# Reading the interface of a minibinder for an Erwinia lipoprotein

The target is a putative periplasmic immunity lipoprotein of the type VI secretion system from Erwinia.

Target sequence: MKRVIIIAAAVSVLTGCQLEEPPFEVMQVNSFNNQPCFIIPEDVANKKDKLTSNGVMVSWLDQKQWKVISPPGDSLPERTVSAGECTIWGNISWNPGEYSVLMRLNNASENDSLRLRSDFFIMKDNSGRITVINKN

The site is a set of strands and neighboring loops, faced by a three-helix minibinder of 63 residues.

Starting binder: ESEEVRIGKEIGHYLLEQVKEEFGGSEYNKEYEALKNSIREIKTIDEISKVISNVLGYRKFLQ

The predicted pose of the binder on its target:
């Protein structure tokens, strides 16, 4: 009797694999002007297309709890984003710690979108200089 | 906690769970947890609209 219940649970897990999630590409993070900046890989973008974004969603691990420190700005004006360039997103207070950042790019010529993520750490030394360490 | 805040939290949790069910996936766990924590920590009526707007914006990121 208990073995039948276990088999039914296994079947339920297998059927869940048909729900495909939207793919996220990984973007690299560097430090520029004592802030993180984000690089969209050129092999993810079509060279002919203009890419725009309304912002980033920034999540920060504070005392074992994830917190939103930059909300998704879907009502903000779009800005052009160039693949390969290190882009700074202003109006974010970057504390030391662990981060998860999502970016959604719109491809105007294809009516399509790209979704990117970056997981990283920010460390500060005694002089206040930051180091960004990619987790991927 | 006021009745308005309690109801606002219930609406926020409902919407966030709908987004999770619609798109699924454990890859977005950190963002889901951050929004869930934001809903739990709502203290004022003004915060309700901000947090719900963030849940809807998150849904747009997953589309």
């Amino acid at each position: 009797m208990k073995r039948v219940i276990i088999i039914a649970a296994a079947v339920s897990v297998l059927t869940g694999c048909q729900l495909e999630e939207p793919p996220f590409e990984v973007m690299q993070v560097n430090s520029f002007n004592n802030q993180p900046c984000f690089i969209i890989p050129e092999d993810v973008a079509n060279k002919k297309d203009k890419l725009t974004s309304n912002g980033v969603m920034v999540s920060w691990l504070d005392q074992k709890q994830w917190k939103v420190i930059s909300p998704p700005g879907d009502s903000l004006p779009e800005r052009t984003v160039s693949a390969g360039e290190c882009t700074i997103w202003g109006n974010i207070s970057w504390n030391p710690g662990e981060y998860s950042v999502l970016m959604r790019l719109n491809n105007a010529s294809e009516n399509d979108s790209l979704r990117l993520r970056s997981d990283f750490f920010i460390m500060k030394d005694n002089s206040g200089r930051i180091t960004v360490i990619n987790k991927n | 906690e006021s009745e308005e805040v309690r109801i606002g939290k219930e609406i926020g949790h409902y919407l966030l769970e709908q987004v999770k069910e619609e798109f699924g996936g454990s890859e977005y766990n950190k963002e889901y947890e951050a929004l869930k924590n934001s809903i739990r920590e709502i203290k004022t009526i003004d915060e309700i609209s901000k947090v719900i707007s963030n849940v809807l914006g998150y849904r747009k990121f997953l589309q």

Binder helices 2 and 3 lie against the strands, around target Met57, Trp66 and Leu102, while the end of helix 1 and the following loop meet target Glu21 and Pro22. Every complex here is modeled, and every outcome is a prediction rather than a measurement. Each step mutates the template, meaning the best design so far, and only improvements are carried forward.

## Step 1: G25K + K60N

Binder Gly25, in the loop, grazes target Glu21, and binder Lys60, in helix 3, grazes target Asp74 and Arg104. What do lysine and asparagine do in their places?

Result: Predicted binding is essentially unchanged. Lys25 finds no steady partner and Asn60 only brushes target Arg104, so both seem peripheral.

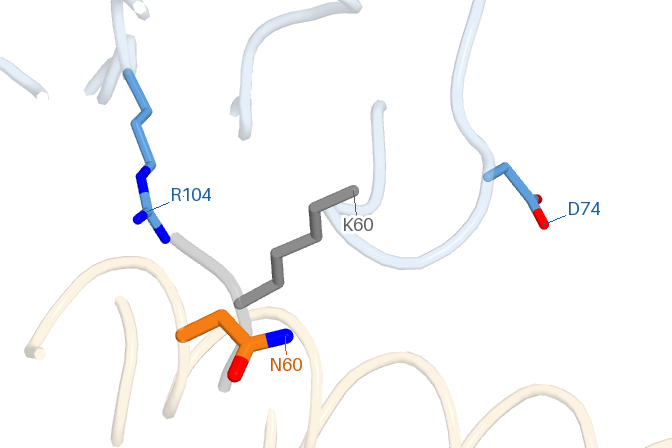
K60N beside target Asp74 and Arg104, with the old side chain gray, the new one orange and target residues blue. Only one of the repeated predictions is pictured each time, with dashes for its possible hydrogen bonds; the text goes by what most predictions agree on, which may be fewer bonds.

## Step 2: E27S

The binder's loop residue Glu27 sits near the like charge of target Glu21. Does a neutral serine matter?

Result: Expected affinity stays about level. Ser27 makes no lasting contact, and binder Ser26 loses its backbone hydrogen bond to target Glu21, perhaps offsetting any relief from repulsion.

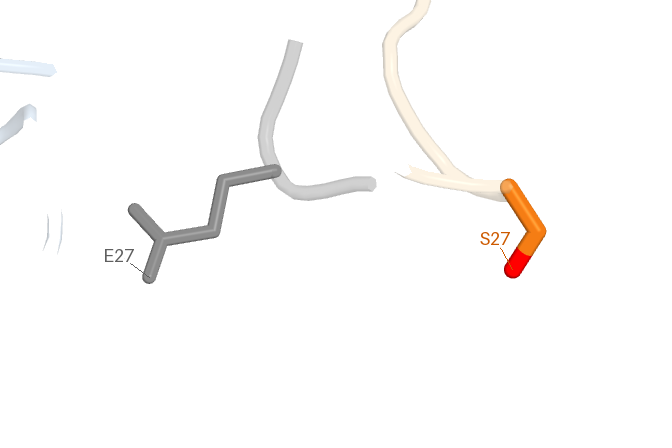
E27S, with the old binder overlaid on the new pose and no target residue close enough to draw.

## Step 3: K60G

Binder Lys60 only skims target Asp74 and Arg104. What if its side chain is removed?

Result: There is little change in predicted binding. The Gly60 backbone hydrogen-bonds to target Arg104, and the lysine side chain appears dispensable.

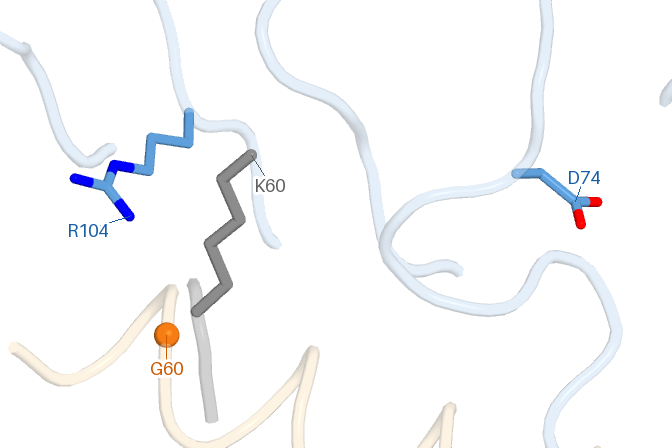
K60G with target Asp74 and Arg104.

## Step 4: E31R + Q63Y

In helix 2, binder Glu31 rests on target Met57 and Leu102 and hydrogen-bonds to Ser100. The binder's terminal Gln63 makes a backbone hydrogen bond to target Arg115. How do arginine and tyrosine fare?

Result: Predicted binding is sharply reduced. The binder cannot be placed reliably, so contacts cannot tell us which mutation is responsible.

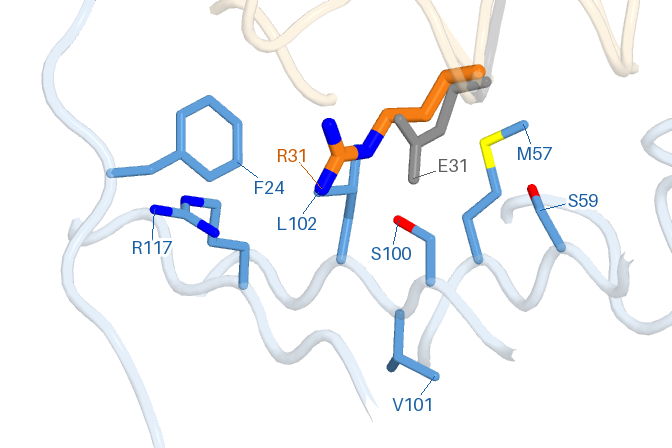
E31R overlaid on the template's pose, near target Met57, Ser100, Leu102 and Arg117.

## Step 5: G24N + A34W

Binder Gly24, in the loop, brushes target Glu21, while binder Ala34, in helix 2, sits against target Trp66 and Lys67. What happens when both grow?

Result: The pair is expected to reduce affinity greatly, and no reliable pose emerges. Tryptophan may be too bulky for alanine's space, though its effect is not isolated.

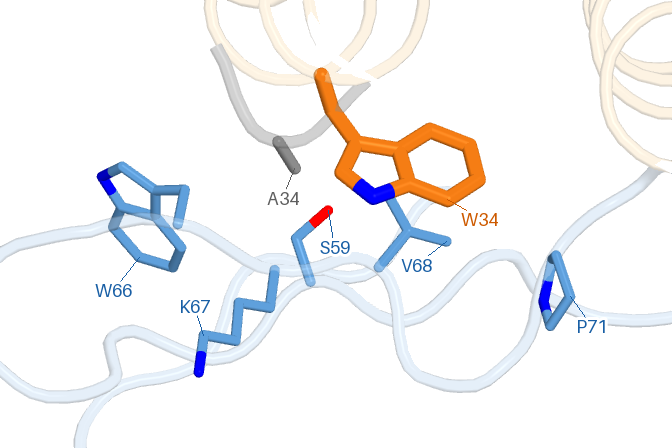
A34W with target Trp66, Lys67 and Val68.

## Step 6: L35F + K60T

Binder Leu35, in helix 2, contacts target Met57 and Val68, while binder Lys60 skims target Asp74 and Arg104. What follows from phenylalanine and threonine?

Result: Predicted binding is reduced. Phe35 and Thr60 keep the same neighbors, but binder Phe61 loses contact with target Val56. The ring may fit less well, or the branched threonine may strain helix 3.

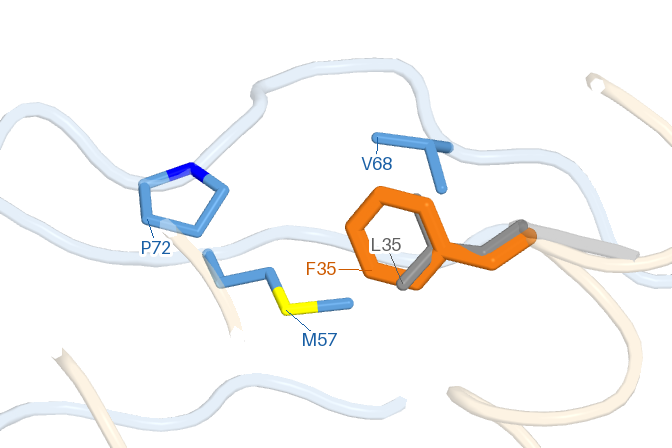
L35F near target Met57, Val68 and Pro72, with the old binder overlaid on the new pose.

## Step 7: F61M

Binder Phe61, in helix 3, nestles among target Val56, Pro72, Leu102, Met103 and Arg104. How does methionine compare?

Result: Predicted binding is improved, and F61M joins the template. Met61 touches target Met57, Pro72, Leu102 and Met103. Binder Tyr58 now reaches target Leu102, and the binder's Lys60 backbone bonds to target Arg104, although some loop contacts lapse. A flexible nonpolar chain probably lets helix 3 settle more comfortably.

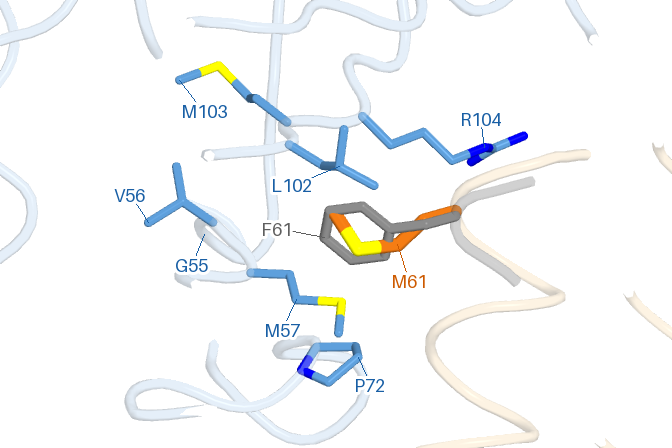
F61M among target Val56, Met57, Pro72, Leu102, Met103 and Arg104.

## Step 8: M61Q

Binder Met61 lies against target Met57, Pro72, Leu102 and Met103. What does glutamine, of similar length, do here?

Result: A large drop in affinity is predicted, with no dependable pose. These nonpolar neighbors likely offer an amide little in exchange for the water it sheds.

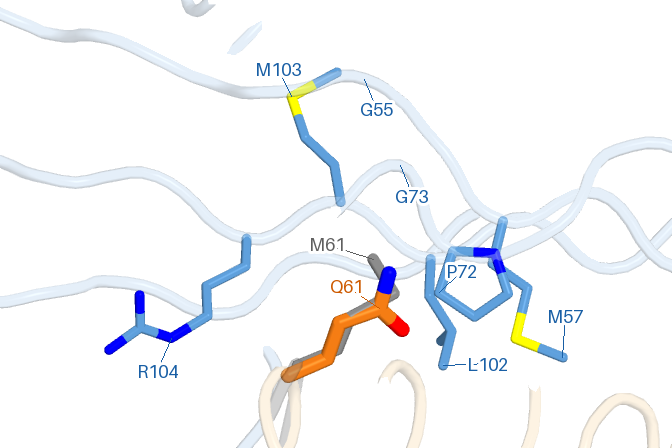
M61Q overlaid on the template's pose, near target Met57, Pro72, Leu102 and Met103.

## Step 9: E31R + R40E

In this template, binder Glu31 contacts target Met57, Ser100 and Leu102 and forms a salt bridge with Arg117. Binder Arg40, also in helix 2, grazes target Gln65. What if both charges are reversed?

Result: Predicted binding is strongly reduced. Arg31 keeps its predecessor's contacts except the salt bridge, Glu40 has no steady partner, and the pose shifts. Since step 4 shares E31R, a long positive side chain near target Arg117 is the likelier cause.

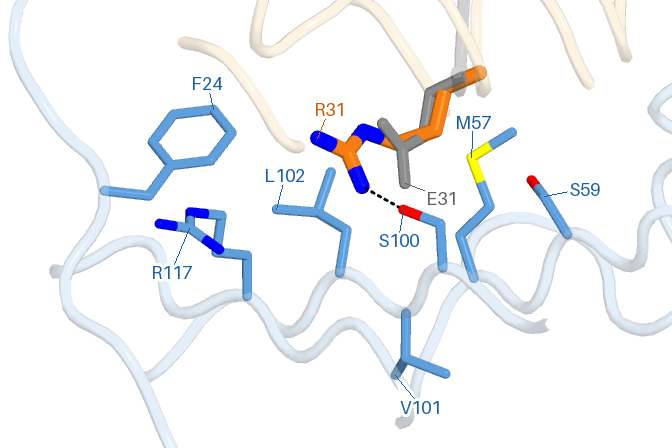
E31R with target Met57, Ser100, Leu102 and Arg117.

## Step 10: A34F

Binder Ala34 points its methyl group at target Trp66 and Lys67. How does an aromatic ring fare as the only mutation?

Result: It is expected to reduce affinity substantially. Phe34 meets target Lys67 and Val68, but the binder shifts, its Glu33 leaving target Trp66 and its Leu35 leaving target Met57 and Val68. The ring seems to wedge helix 2 away.

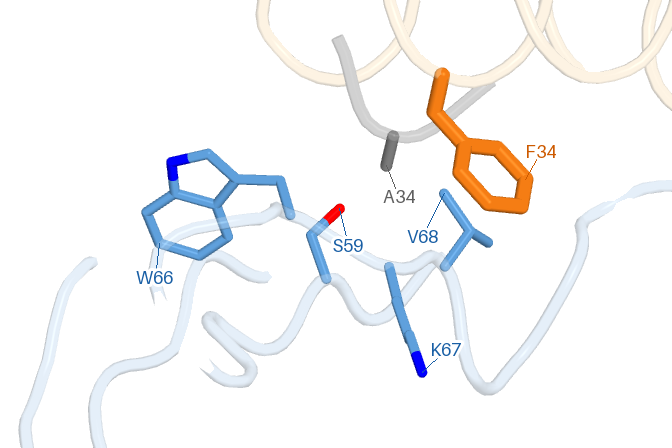
A34F with target Ser59, Trp66, Lys67 and Val68.

## Step 11: E41S

Binder Glu41, in helix 2, just reaches target Gln65. Does shortening it to serine matter?

Result: Predicted binding holds steady. Ser41 has no stable contact, suggesting that this edge contributes little.

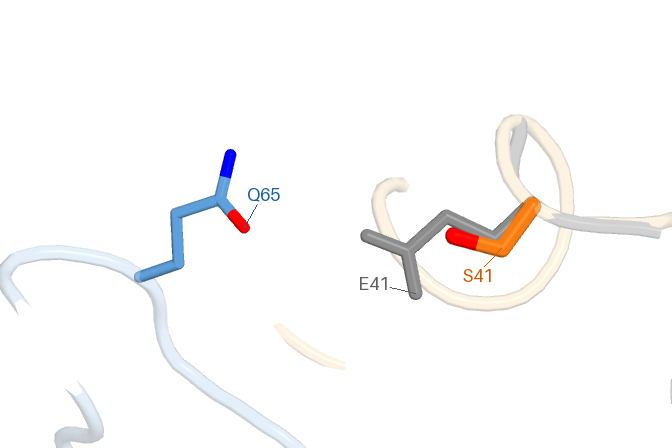
E41S beside target Gln65.

## Step 12: M61D

Binder Met61 is surrounded by target Met57, Pro72, Leu102 and Met103. What is the effect of aspartate?

Result: Predicted binding is greatly reduced, and the pose becomes uncertain. Burying a charge in this nonpolar patch is probably costly.

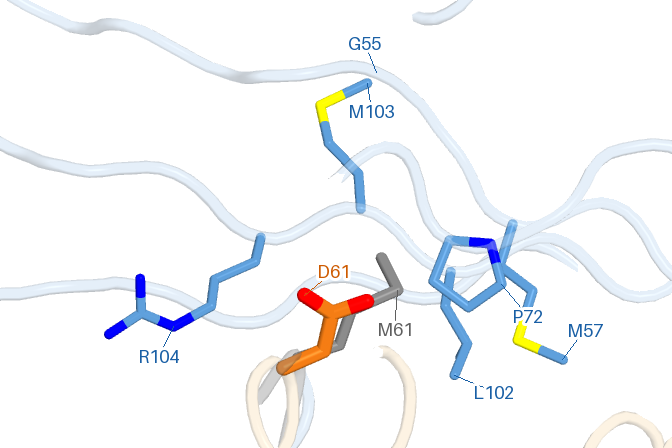
M61D overlaid on the template's pose, near target Met57, Pro72, Leu102 and Met103.

## Step 13: K30P + E31H

Early in helix 2, binder Lys30 leans on target Trp66 and Ser100, while binder Glu31 engages target Met57, Ser100, Leu102 and Arg117. What do proline and histidine bring?

Result: Together they are expected to enhance affinity, and both enter the template. Pro30 keeps lysine's packing partners. His31 gives up the salt bridge but adds packing against target Ser100 and Val101 and a hydrogen bond to Ser59. Proline may steady the start of the helix while histidine fits the strands, but neither can be credited alone.

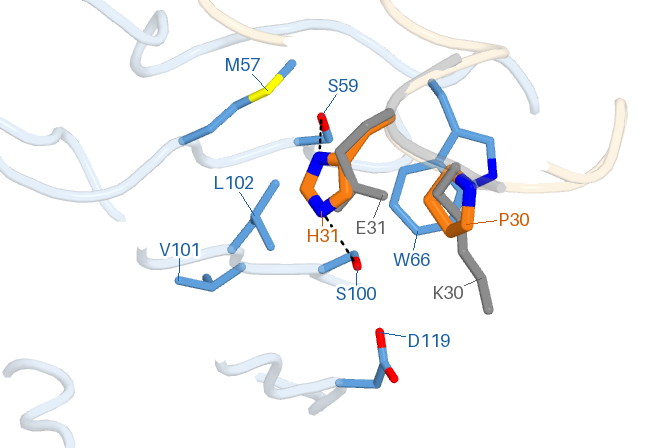
K30P + E31H with target Met57, Ser59, Trp66, Ser100, Val101 and Leu102.

## Step 14: E3L

Binder Glu3, in helix 1, has no regular contact with the target. Does leucine make a difference?

Result: Predicted affinity is much the same, presumably because Leu3 also lies outside the interface.

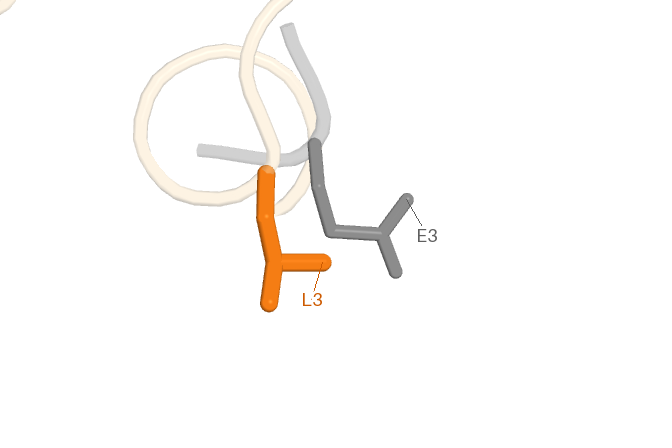
E3L, with no target residue close enough to draw.

## Step 15: G25I

The binder's loop residue Gly25 has no steady partner in this template. What happens with isoleucine?

Result: Predicted binding is improved, so G25I is kept. Ile25 rests against target Glu21, plausibly along the nonpolar part of its side chain. Lysine made no such contact in step 1, on an earlier template, so size alone seems insufficient.

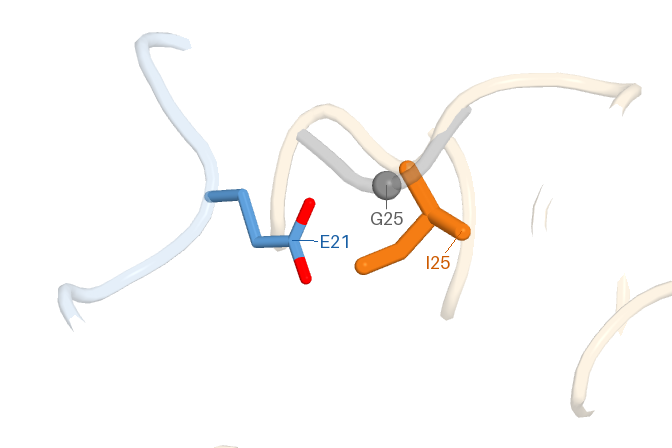
G25I beside target Glu21.

## Step 16: E21R + H31E

The binder's own Glu21, in helix 1, brushes target Gln18. Binder His31 contacts target Met57, Val101 and Leu102 and hydrogen-bonds to Ser59 and Ser100. What if the first becomes arginine and the second returns to glutamate?

Result: Predicted binding is about unchanged, and the template keeps His31. Arg21 still only brushes target Gln18. Glu31 loses the bond to target Ser59 but regains the bridge to Arg117, possibly an even trade. This hints that Pro30 matters in step 13.

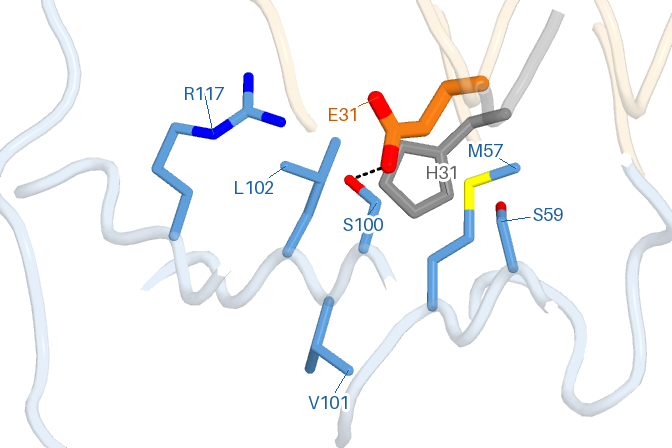
H31E with target Met57, Ser59, Ser100, Leu102 and Arg117.

## Step 17: F23Y + G57K

Binder Phe23, in helix 1, lies on target Pro22 and shares a backbone hydrogen bond with target Glu21. Binder Gly57, in helix 3, grazes target Pro72. How do tyrosine and lysine compare?

Result: Expected affinity hardly moves. Tyr23 preserves both interactions, and Lys57 reaches target Pro72 and Asp74. The contacts do not explain why this added packing brings no gain.

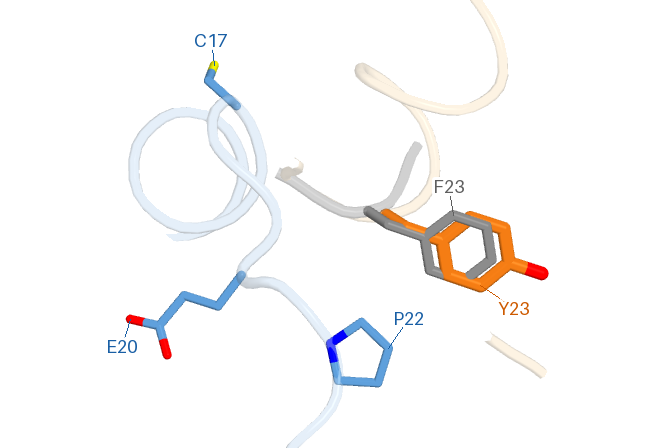
F23Y near target Cys17, Glu20 and Pro22.

## Step 18: A34H + N54W

Binder Ala34 now touches target Trp66, Lys67 and Val68, and binder Asn54, in helix 3, touches target Pro72. What comes of placing rings at both positions?

Result: Predicted binding is markedly reduced. His34 adds contact with target Met57 and a hydrogen bond to Ser59, and Trp54 meets target Val68 and Pro71, but binder Leu35 loses target Val68. Crowding at position 34 would fit steps 5 and 10, though Trp54 may contribute.

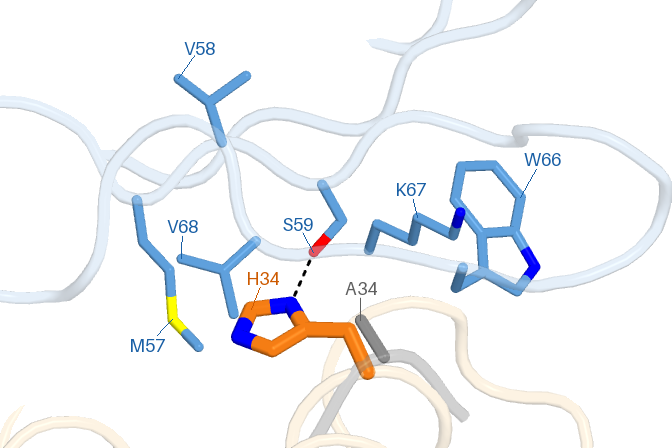
A34H with target Met57, Ser59, Trp66, Lys67 and Val68.

## The resulting design

The best design carries G25I + K30P + E31H + F61M. Its predicted binding is greatly improved over the start, and its interface is modeled with confidence.

Final binder: ESEEVRIGKEIGHYLLEQVKEEFGISEYNPHYEALKNSIREIKTIDEISKVISNVLGYRKMLQ

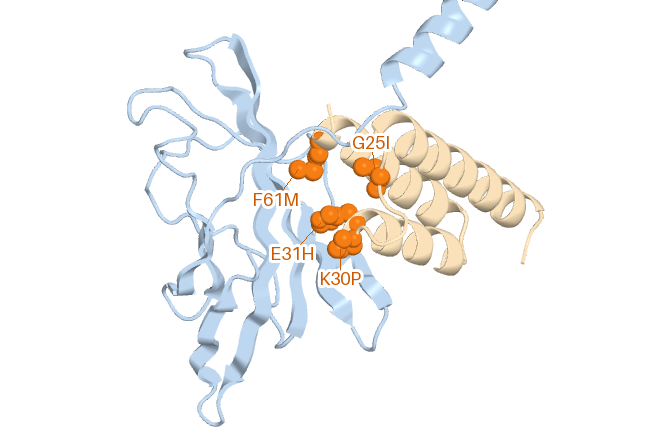
The final complex, with the target pale blue, the binder pale orange and side chains that differ from the start as orange spheres.

## What this target wants from a binder

On binder helix 3, the predictions favor a flexible nonpolar side chain at position 61, facing target Pro72, Leu102 and Met103. Methionine outranks phenylalanine, with binder Tyr58 and Leu62 packing alongside.

On helix 2, they favor a small alanine at 34, against target Trp66, Lys67 and Val68, and retain leucine at 35. Proline at 30 pairs well with either histidine or glutamate at 31, both of which cover target Met57 and Leu102 while hydrogen-bonding to Ser100. In the binder's loop, isoleucine at 25 adds useful packing against target Glu21, whereas binder positions 3, 41 and 60 appear more forgiving.

The predictions argue against polar or charged residues at binder position 61 and bulk at 34. Arginine at 31 also looks best avoided, although it appears only in paired mutations.